The surface covered by this nanobody lay toward the C-terminal end of a response regulatory domain-containing protein from the Parcubacteria group, where the last helix and the tail of the chain met neighbouring strands and loops. All structures and outcomes described here were computed rather than measured, with each effect inferred by comparing predicted interfaces.

Target sequence: MYKVLFVDDHKPFLEMYSLKFSQSGFETAVCQDSSKVLELARQTRPDIIFLDLVMGKHDGIEVLKQLKSTLETKWIPVVMFSNIDNAADRDLCIKNGASHYLVKIRFTPTELAEYARKVLTLM

Starting nanobody: QVQLVESGGGLVQAGDSLRLSCAASGRTTPLFAMGWFRQAPGKERERVASIELVEGRTDYADSVKGRFTISRDNAKRTLYLQMNTLKPEDTAVYYCAAGSLGNYYYWGQGTQVTVSS

The predicted pose of the binder on its target:
């Protein structure tokens, strides 16, 4: 069973995606507090992290950098999942080690669960 | 860990075609992209072609557009590079790589392609 960590400061969004992924056979963890992401990733050892770019004052790029500079978490794939749709932010995230950058309005919860399954099982 | 093994290189004449294969084995780490890179003697390694593994979007270096085609066979866990209309400047060691967009962590040992005029 694959484990997914969602990081987003919007609680209803986390609940919606967590429910759909659980119904789709994933073990899920959620994190609303960007300051706690690193420790939760260490504890839960997710197979993939979906990370929002904009979270109050502590943006997702800083969380991404922290995850990628830490030995225990740097190998966990981080997919940015953001309402922001511009090349500069996308390129910056990729440069800092994000595995992909996905735009929220282009995905339903079902479609994101299908994406995650394909990524985790293709190779 | 993912292991990548290239094959299909060799010595050919200008204008010939070759098809490179890269067999992927191993498990556990999700892969988001694969690609072919090459390095000629005395030059830096350059990206030749890449493919995003879920959505299938491809990208090519300008020097190979229209001549080279990257493709994959998920059932065989194999990446291909079809190289048509080969030129002497395509001479290089060709490497298969896998990882994420912009960040390739796994590399094969390479296969030599030599194109004589």
């Amino acid at each position: 069973m694959y484990k997914v960590l969602f990081v987003d400061d919007h609680k209803p969004f986390l609940e919606m995606y967590s429910l759909k992924f659980s119904q789709s056979g994933f073990e899920t963890a959620v994190c609303q507090d960007s300051s706690k992401v690193l420790e939760l990733a260490r504890q839960t050892r997710p197979d993939i992290i979906f990370l929002d770019l904009v979270m109050g004052k502590h943006d997702g790029i800083e969380v991404l950098k922290q995850l990628k500079s830490t030995l225990e978490t740097k190998w966990i794939p981080v997919v940015m999942f953001s309402n922001i749709d511009n090349a500069a932010d996308r390129d910056l995230c990729i440069k800092n080690g994000a595995s992909h950058y996905l735009v929220k309005i282009r995905f339903t919860p079902t479609e994101l669960a299908e994406y995650a399954r394909k990524v985790l099982t293709l190779m | 860990q993912v292991q990548l093994v290239e094959s299909g290189g060799g010595l050919v004449q200008a204008g010939d075609s070759l098809r490179l294969s890269c067999a992927a084995s191993g498990r556990t780490t999700p892969l988001f992209a694969m690609g072919w890179f090459r390095q000629a003697p005395g030059k830096e390694r350059e990206r030749v072609a890449s493919i995003e593994l879920v959505e299938g979007r491809t990208d090519y270096a300008d020097s190979v557009k229209g001549r080279f085609t990257i493709s994959r066979d998920n059932a065989k866990r194999t990446l291909y590079l079809q190289m048509n209309t080969l030129k002497p400047e395509d001479t290089a060691v060709y490497y298969c790589a896998a990882g994420s967009l912009g960040n390739y962590y796994y590399w094969g040992q390479g296969t030599q392609v030599t194109v004589s005029s």

Numbering ran sequentially along each chain, not by an antibody scheme, and residues not marked as the target's belonged to the binder. At the outset, Phe32 of CDR1 rested against target Pro77, Val79, Ser99 and Val119, and Pro30 against target Pro77 and Leu120. Leu31, Met34 and framework Arg77 gathered around target Met123. In CDR2, Val54 met target Tyr115, Lys118 and Val119 on the helix. In CDR3, Ser100 lay against target Ser99, Leu101 against target Ile94 and His100, and Tyr105 against target Trp75. Each variant was built on the best design so far, termed the incumbent.

Predicted affinity after the CDR2 swap E52Y stood above that of the starting design. Glutamate and tyrosine both only grazed target His100, so the contacts did not explain the gain. This variant became the incumbent.

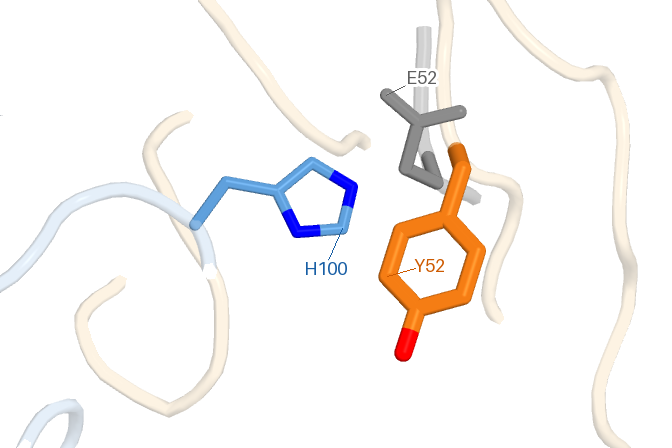
E52Y beside target His100, with the old side chain in gray, the new one in orange and the target in blue. Each close-up shows one of several predicted models, with close polar atoms joined by dashes; the description keeps to bonds found in a majority of the models.

The modelled affinity conferred by T29N and L31Y in CDR1, Y52E in CDR2 and N103D in CDR3 trailed far behind the incumbent's. Leu31 had rested on target Met123, while Tyr52 and Asn103 had made only glancing contacts and Thr29 no steady one. The variant could not be placed reliably, and no single swap could be blamed.

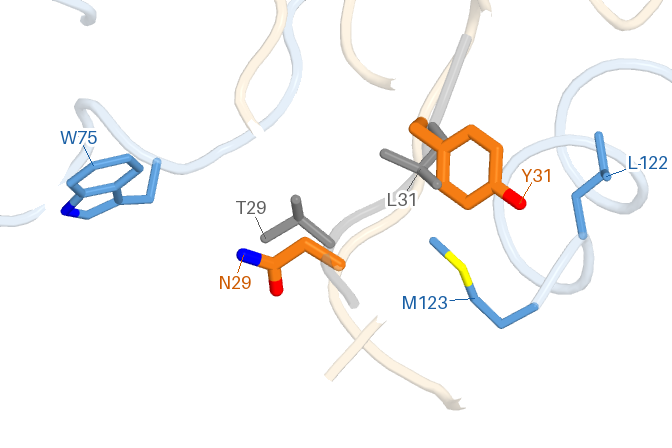
L31Y and T29N with target Trp75, Leu122 and Met123.

Applied to the incumbent, V54W was predicted to be highly detrimental to binding. Val54 had fitted against target Tyr115, Lys118 and Val119, whereas tryptophan left the binding mode uncertain. The indole was probably too bulky for a spot where CDR2 lay close to the helix.

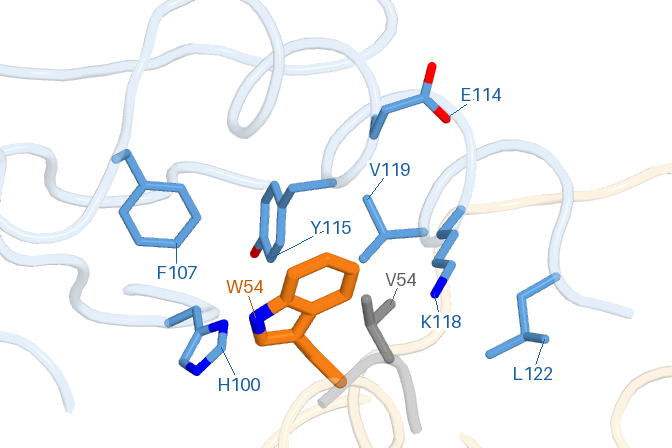
V54W among target residues including Tyr115, Lys118, Val119 and Leu122.

With T28D, L31M and L101S, recognition of the target was expected to deteriorate sharply. In CDR1, Asp28 lost the threonine's light touch on target Met123, although Met31 lay against that residue as leucine had. In CDR3, Ser101 settled against target Ile94, which Leu101 only skimmed in the incumbent. These modest shifts did not account for so large a loss.

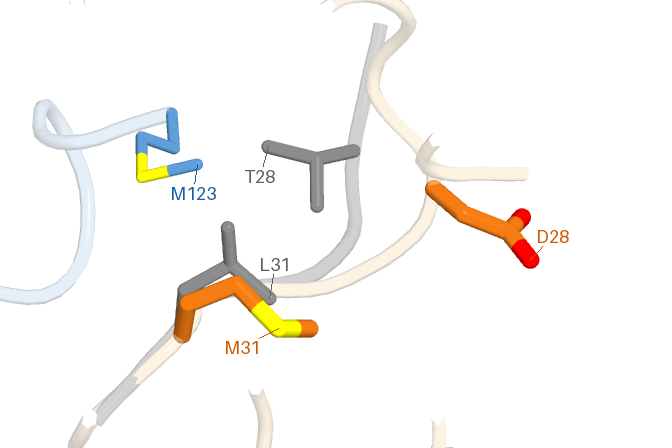
L31M and T28D near target Met123.

In the variant carrying R27V, L31M and L101S, the computed bond with the target was weaker than in the incumbent. Val27 in CDR1 reached target Met123, where arginine had had no stable partner, but Met31 left Met123 and merely brushed target Val119. Ser101 touched target Ile94 and Ser99 lightly. One nonpolar contact had thus been traded for another, and the cause of the decline remained unclear.

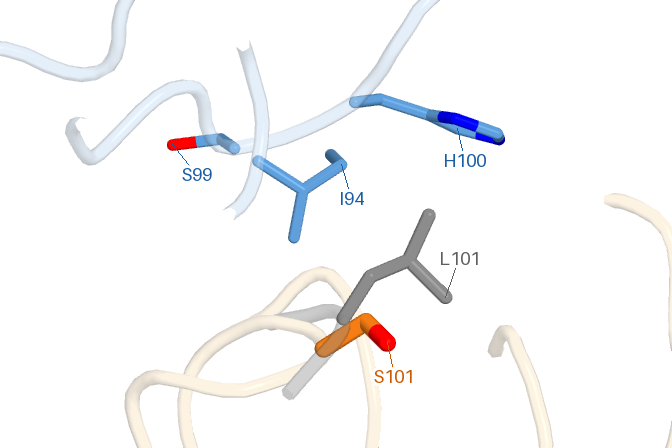
L101S with target Ile94, Ser99 and His100.

The variant combining T28S, L31G and L53N was predicted to be a much weaker binder than the incumbent. Thr28 and Leu31 had contacted target Met123, the former only faintly, and Leu53 of CDR2 had grazed target Leu122. No dependable complex emerged, perhaps because all three swaps removed nonpolar surface facing the target's tail, or because glycine loosened CDR1.

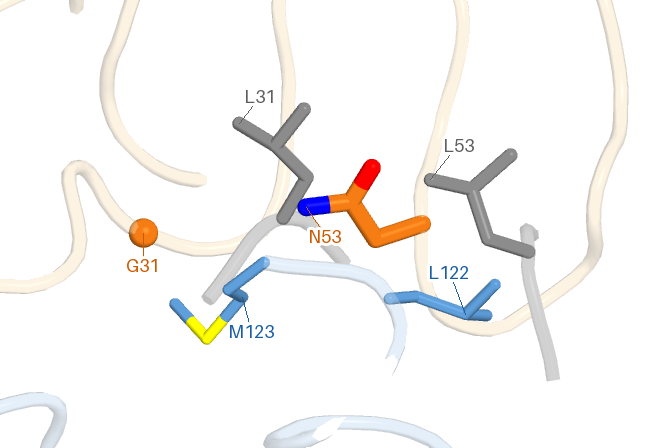
L53N and L31G beside target Leu122 and Met123.

Computed affinity after R27V, T28D and L101S stood above that of the incumbent. Val27, replacing an unengaged arginine, lay against target Leu122, a suitable nonpolar partner, and the light contact at position 28 moved there from target Met123. Ser101 exchanged leucine's marginal contact with target Ile94 for a main-chain hydrogen bond to the backbone of target Ser99. Because that bond involved no side chain, any help from serine was presumably indirect, through the seating of the loop. Arg77 left target Met123 to hydrogen-bond with the backbone of target Leu122, and Asn103 bonded to that of target Ile94. Each swap had appeared earlier in a losing variant containing L31M, which suggested that Met31 had been a burden or that the three worked best together. All three were carried forward.

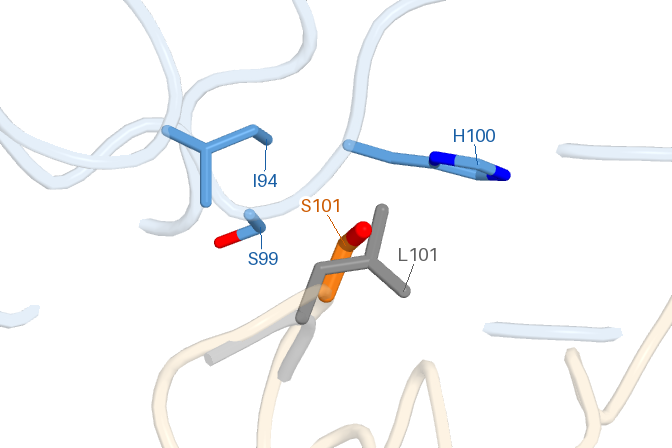
L101S alongside target Ile94, Ser99 and His100.

The predicted affinity conferred by L31M alone trailed that of the new incumbent. Leu31 no longer had a steady partner, and methionine added only a faint touch on target Val119. Meanwhile Phe32 parted from target Tyr115, and the new hydrogen bonds of Arg77 and Asn103 disappeared. Leucine may therefore have mattered for the shape of CDR1.

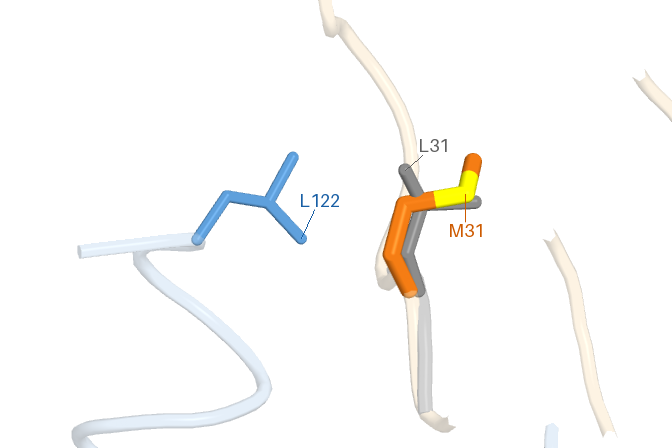
L31M near target Leu122.

On this incumbent, Y52E was predicted to be detrimental to binding. Glutamate lay against target His100 as tyrosine now did, Ser101 gained hydrogen bonds to target Ser99 and His100, and Val27 reached target Met123. However, Phe32 lost its packing with target Tyr115, as did Glu55 with target His100. The added bonds apparently did not compensate.

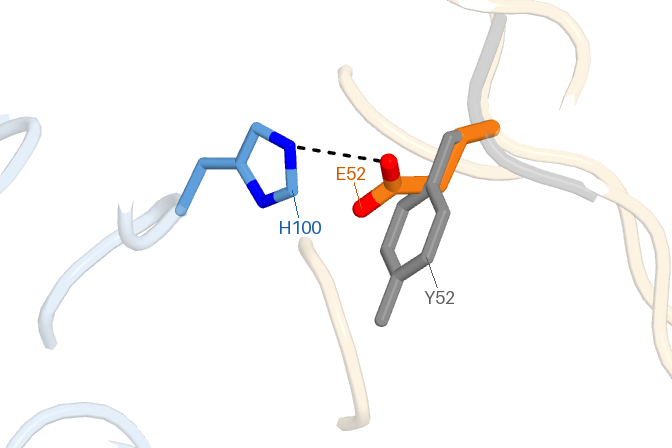
Y52E beside target His100.

With T29P, E55D, G56D and S101Y, recognition was expected to deteriorate severely. Glu55 in CDR2 had both leaned on and hydrogen-bonded to target His100, whereas the shorter aspartate only grazed target Lys118. Tyr101 lay against target His100 but lacked the backbone bond to target Ser99. Pro29 brushed target Trp75, and position 56 stayed unengaged. Amid further shifts at Phe32, Tyr52 and Val54, the lost hydrogen bonds were a plausible but unisolated cause.

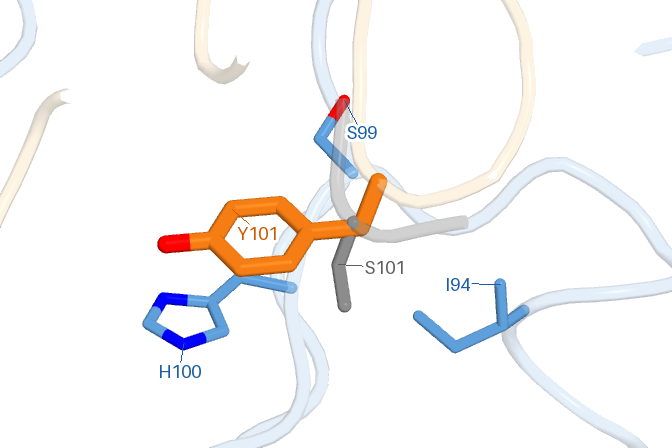
S101Y with target Ile94, Ser99 and His100.

In the V27Y variant, the modelled bond with the target was weaker than in the incumbent. The larger ring rested on target Met123 instead of Leu122, and Arg77 lost its hydrogen bond to the backbone of that leucine. Although Ser101 gained contact with target Ile94, tyrosine seemed to have disturbed the hold on the tail.

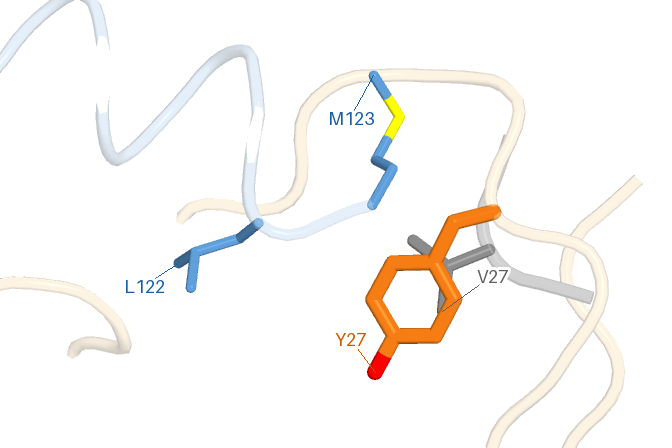
V27Y beside target Leu122 and Met123.

The variant bearing V27P, L31F, F32W and N103D was computed to be a far weaker binder than the incumbent. The swaps altered Val27 on target Leu122, Phe32 in its largely nonpolar pocket and Asn103 at the backbone of target Ile94, and enlarged the unengaged residue 31. Without a trustworthy model of the complex, their effects could not be separated.

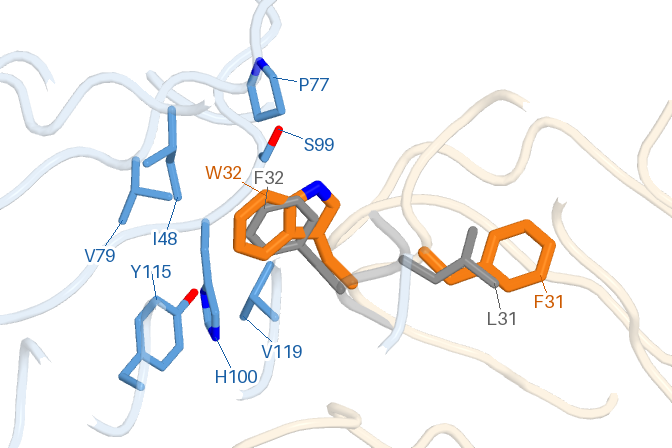
F32W and L31F among target residues including Pro77, Val79, Tyr115 and Val119.

Predicted affinity after P30N stood far below that of the incumbent. Pro30 had nestled against target Pro77 and Leu122, and the asparagine variant found no convincing placement. Proline probably supplied both a nonpolar surface and a restrained CDR1 backbone, neither of which a flexible, polar residue would provide.

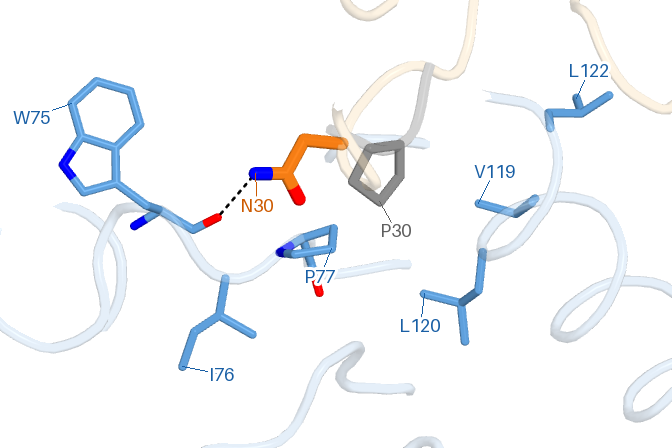
P30N among target residues including Trp75, Pro77, Val119 and Leu122.

The computed affinity conferred by F32W alone fell far short of the incumbent's. Tryptophan kept the contacts with target Pro77, Val79, Ser99 and Val119, added target His100, and hydrogen-bonded to target Tyr115 instead of packing against it. Ser101 also engaged target His100, but Val54 lost target Val119. The larger ring may have wedged CDR2 away from the helix, though the contacts alone gave little warning of such a loss.

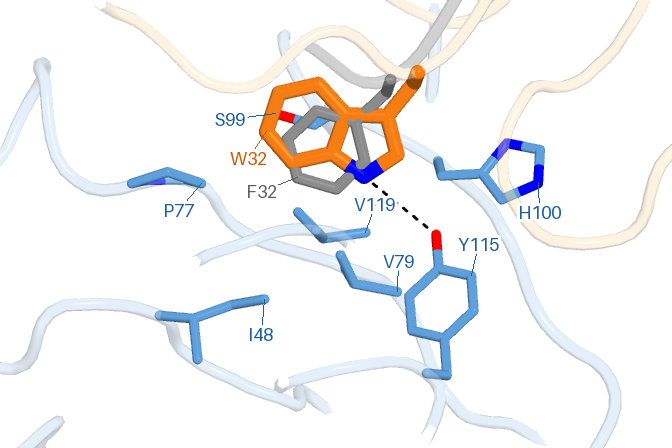
F32W with target Ile48, Pro77, Val79, Ser99, His100, Tyr115 and Val119.

Applied together, Y52E, S101L and N103R were predicted to be strongly detrimental to binding. Glu52 gained a hydrogen bond to target His100, but Glu55 lost its hold there and Phe32 left target Tyr115. Leu101 lay against target Ile94 and His100 without the backbone bond to target Ser99. Arg103 only skimmed target Gly97, where asparagine had bonded to target Ile94. The added nonpolar contact seemed a poor exchange for these losses.

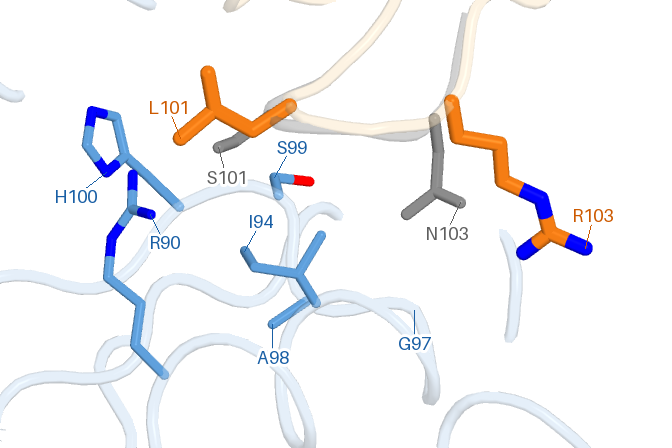
S101L and N103R near target residues including Ile94, Gly97, Ser99 and His100.

With V27R, D28T, N103E and Y104L, recognition was expected to worsen greatly. The swaps replaced both Val27 and Asp28 beside target Leu122, along with the asparagine bonded to target Ile94; Tyr104 in CDR3 had had no lasting contact. The resulting complex was too uncertain for new contacts to be read.

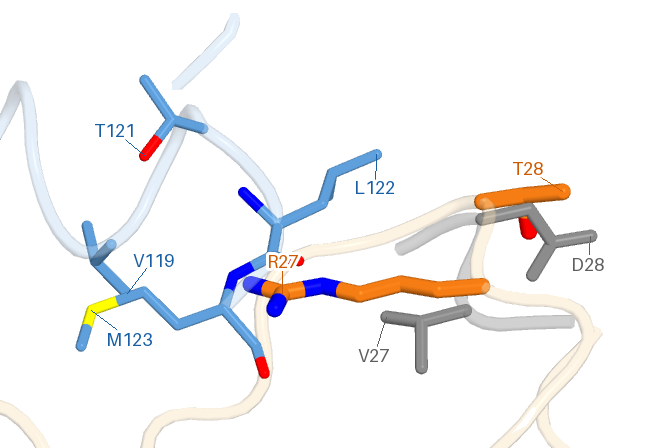
V27R and D28T, laid onto the earlier design's pose, with target Val119, Thr121, Leu122 and Met123.

In the variant with V27K, D28E, F32M and E55I, the predicted bond with the target was much weaker than in the incumbent. No reliable arrangement was found. Possible causes included a charge replacing valine beside target Leu122, the loss of the aromatic ring at position 32, and isoleucine's inability to reproduce the glutamate's hydrogen bond to target His100.

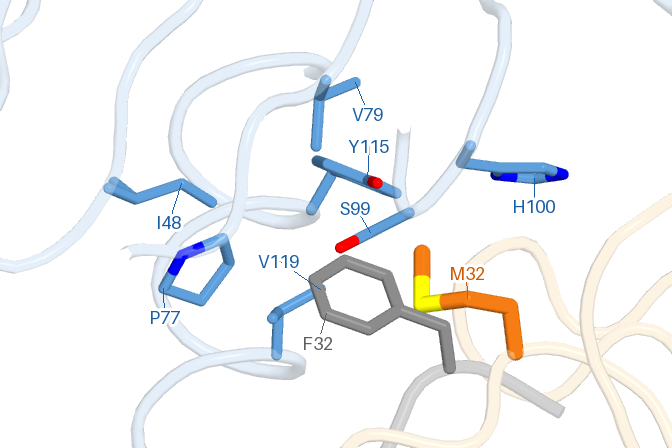
F32M among target residues including Pro77, Val79, Tyr115 and Val119.

The variant combining V27Y, F32N, S100L and G102V was modelled as a far weaker binder than the incumbent. Its position on the target was unresolved. Asparagine removed the ring that had filled the pocket, while leucine and valine added bulk where Ser100 and Gly102 of CDR3 had approached target Ser99 and Ile94. Either change could have compounded the cost already seen for V27Y.

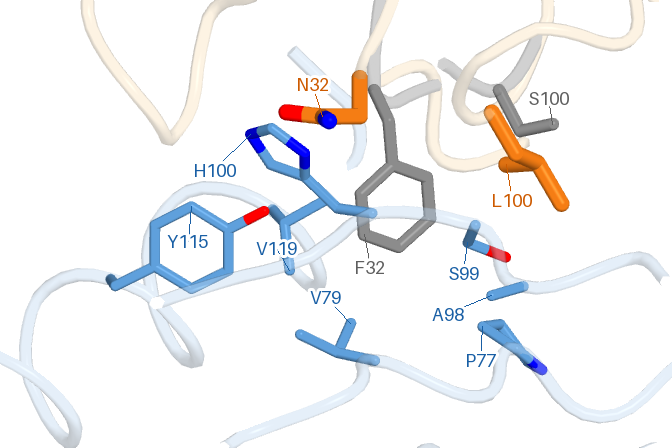
F32N and S100L, laid onto the earlier design's pose, with target residues including Pro77, Val79, Ser99 and Val119.

Predicted affinity after Y52E, R57D, Y104F and Y105D stood above that of the incumbent. Glu52 hydrogen-bonded to target His100 where tyrosine had simply rested on it, and Ser101 also closed against that histidine, while Asn103 lost its bond to target Ile94. Position 57 in CDR2 and positions 104 and 105 in CDR3 had no stable target contact before or after. Since Y52E alone had been unfavourable, one or more of these swaps presumably helped indirectly, perhaps through loop shape or a more negative charge. All four were retained.

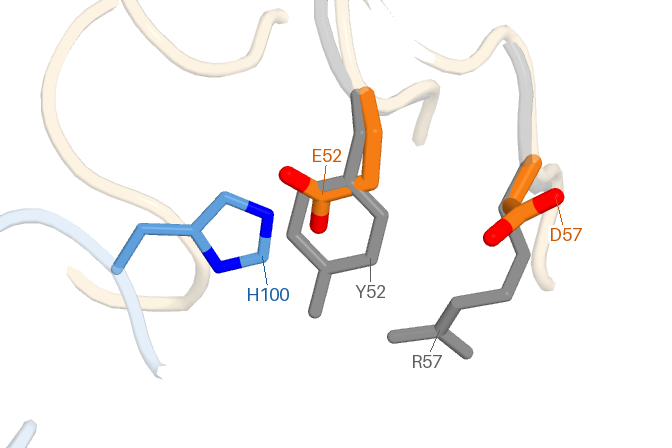
Y52E and R57D with target His100.

That variant was the best overall, with a confidently modelled interface and predicted binding far better than at the start. It differed from the starting nanobody by R27V, T28D, R57D, L101S, Y104F and Y105D, position 52 having returned to glutamate.

Final nanobody: QVQLVESGGGLVQAGDSLRLSCAASGVDTPLFAMGWFRQAPGKERERVASIELVEGDTDYADSVKGRFTISRDNAKRTLYLQMNTLKPEDTAVYYCAAGSSGNFDYWGQGTQVTVSS

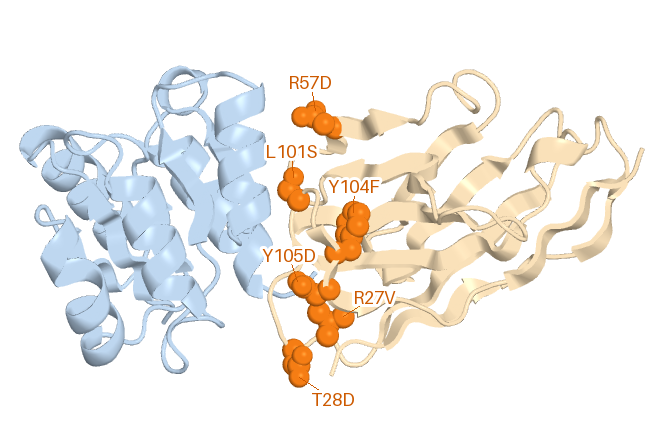
The whole final complex, with the target in pale blue, the binder in pale orange and the side chains that differ from the start as orange spheres.

Taken together, the predictions favoured a closely fitted nonpolar centre bordered by hydrogen bonds. The centre comprised phenylalanine at position 32 against target Pro77, Val79, Ser99, His100 and Val119, proline at 30 against target Pro77, Val119 and Leu122, and a compact valine at 54 on the helix. At the border, they favoured glutamate at 55 bonded to target His100, small serines at 100 and 101 along target Ser99, and Arg77 bonded to the backbone of target Leu122. Glutamate at 52 could also bond to the histidine, but surpassed tyrosine only alongside the swaps at 57, 104 and 105. Valine was preferred to tyrosine at 27, and leucine to methionine at 31, although neither was among the main final contacts.

The clearest changes to avoid were tryptophan at 32 or 54 and asparagine at 30, each of which alone caused a large predicted loss. Replacing Glu55 or Asn103, or putting bulk back at 101, also fared poorly, though only tested in combinations. Additional contacts did not in themselves improve predicted binding when they came at the expense of the existing fit.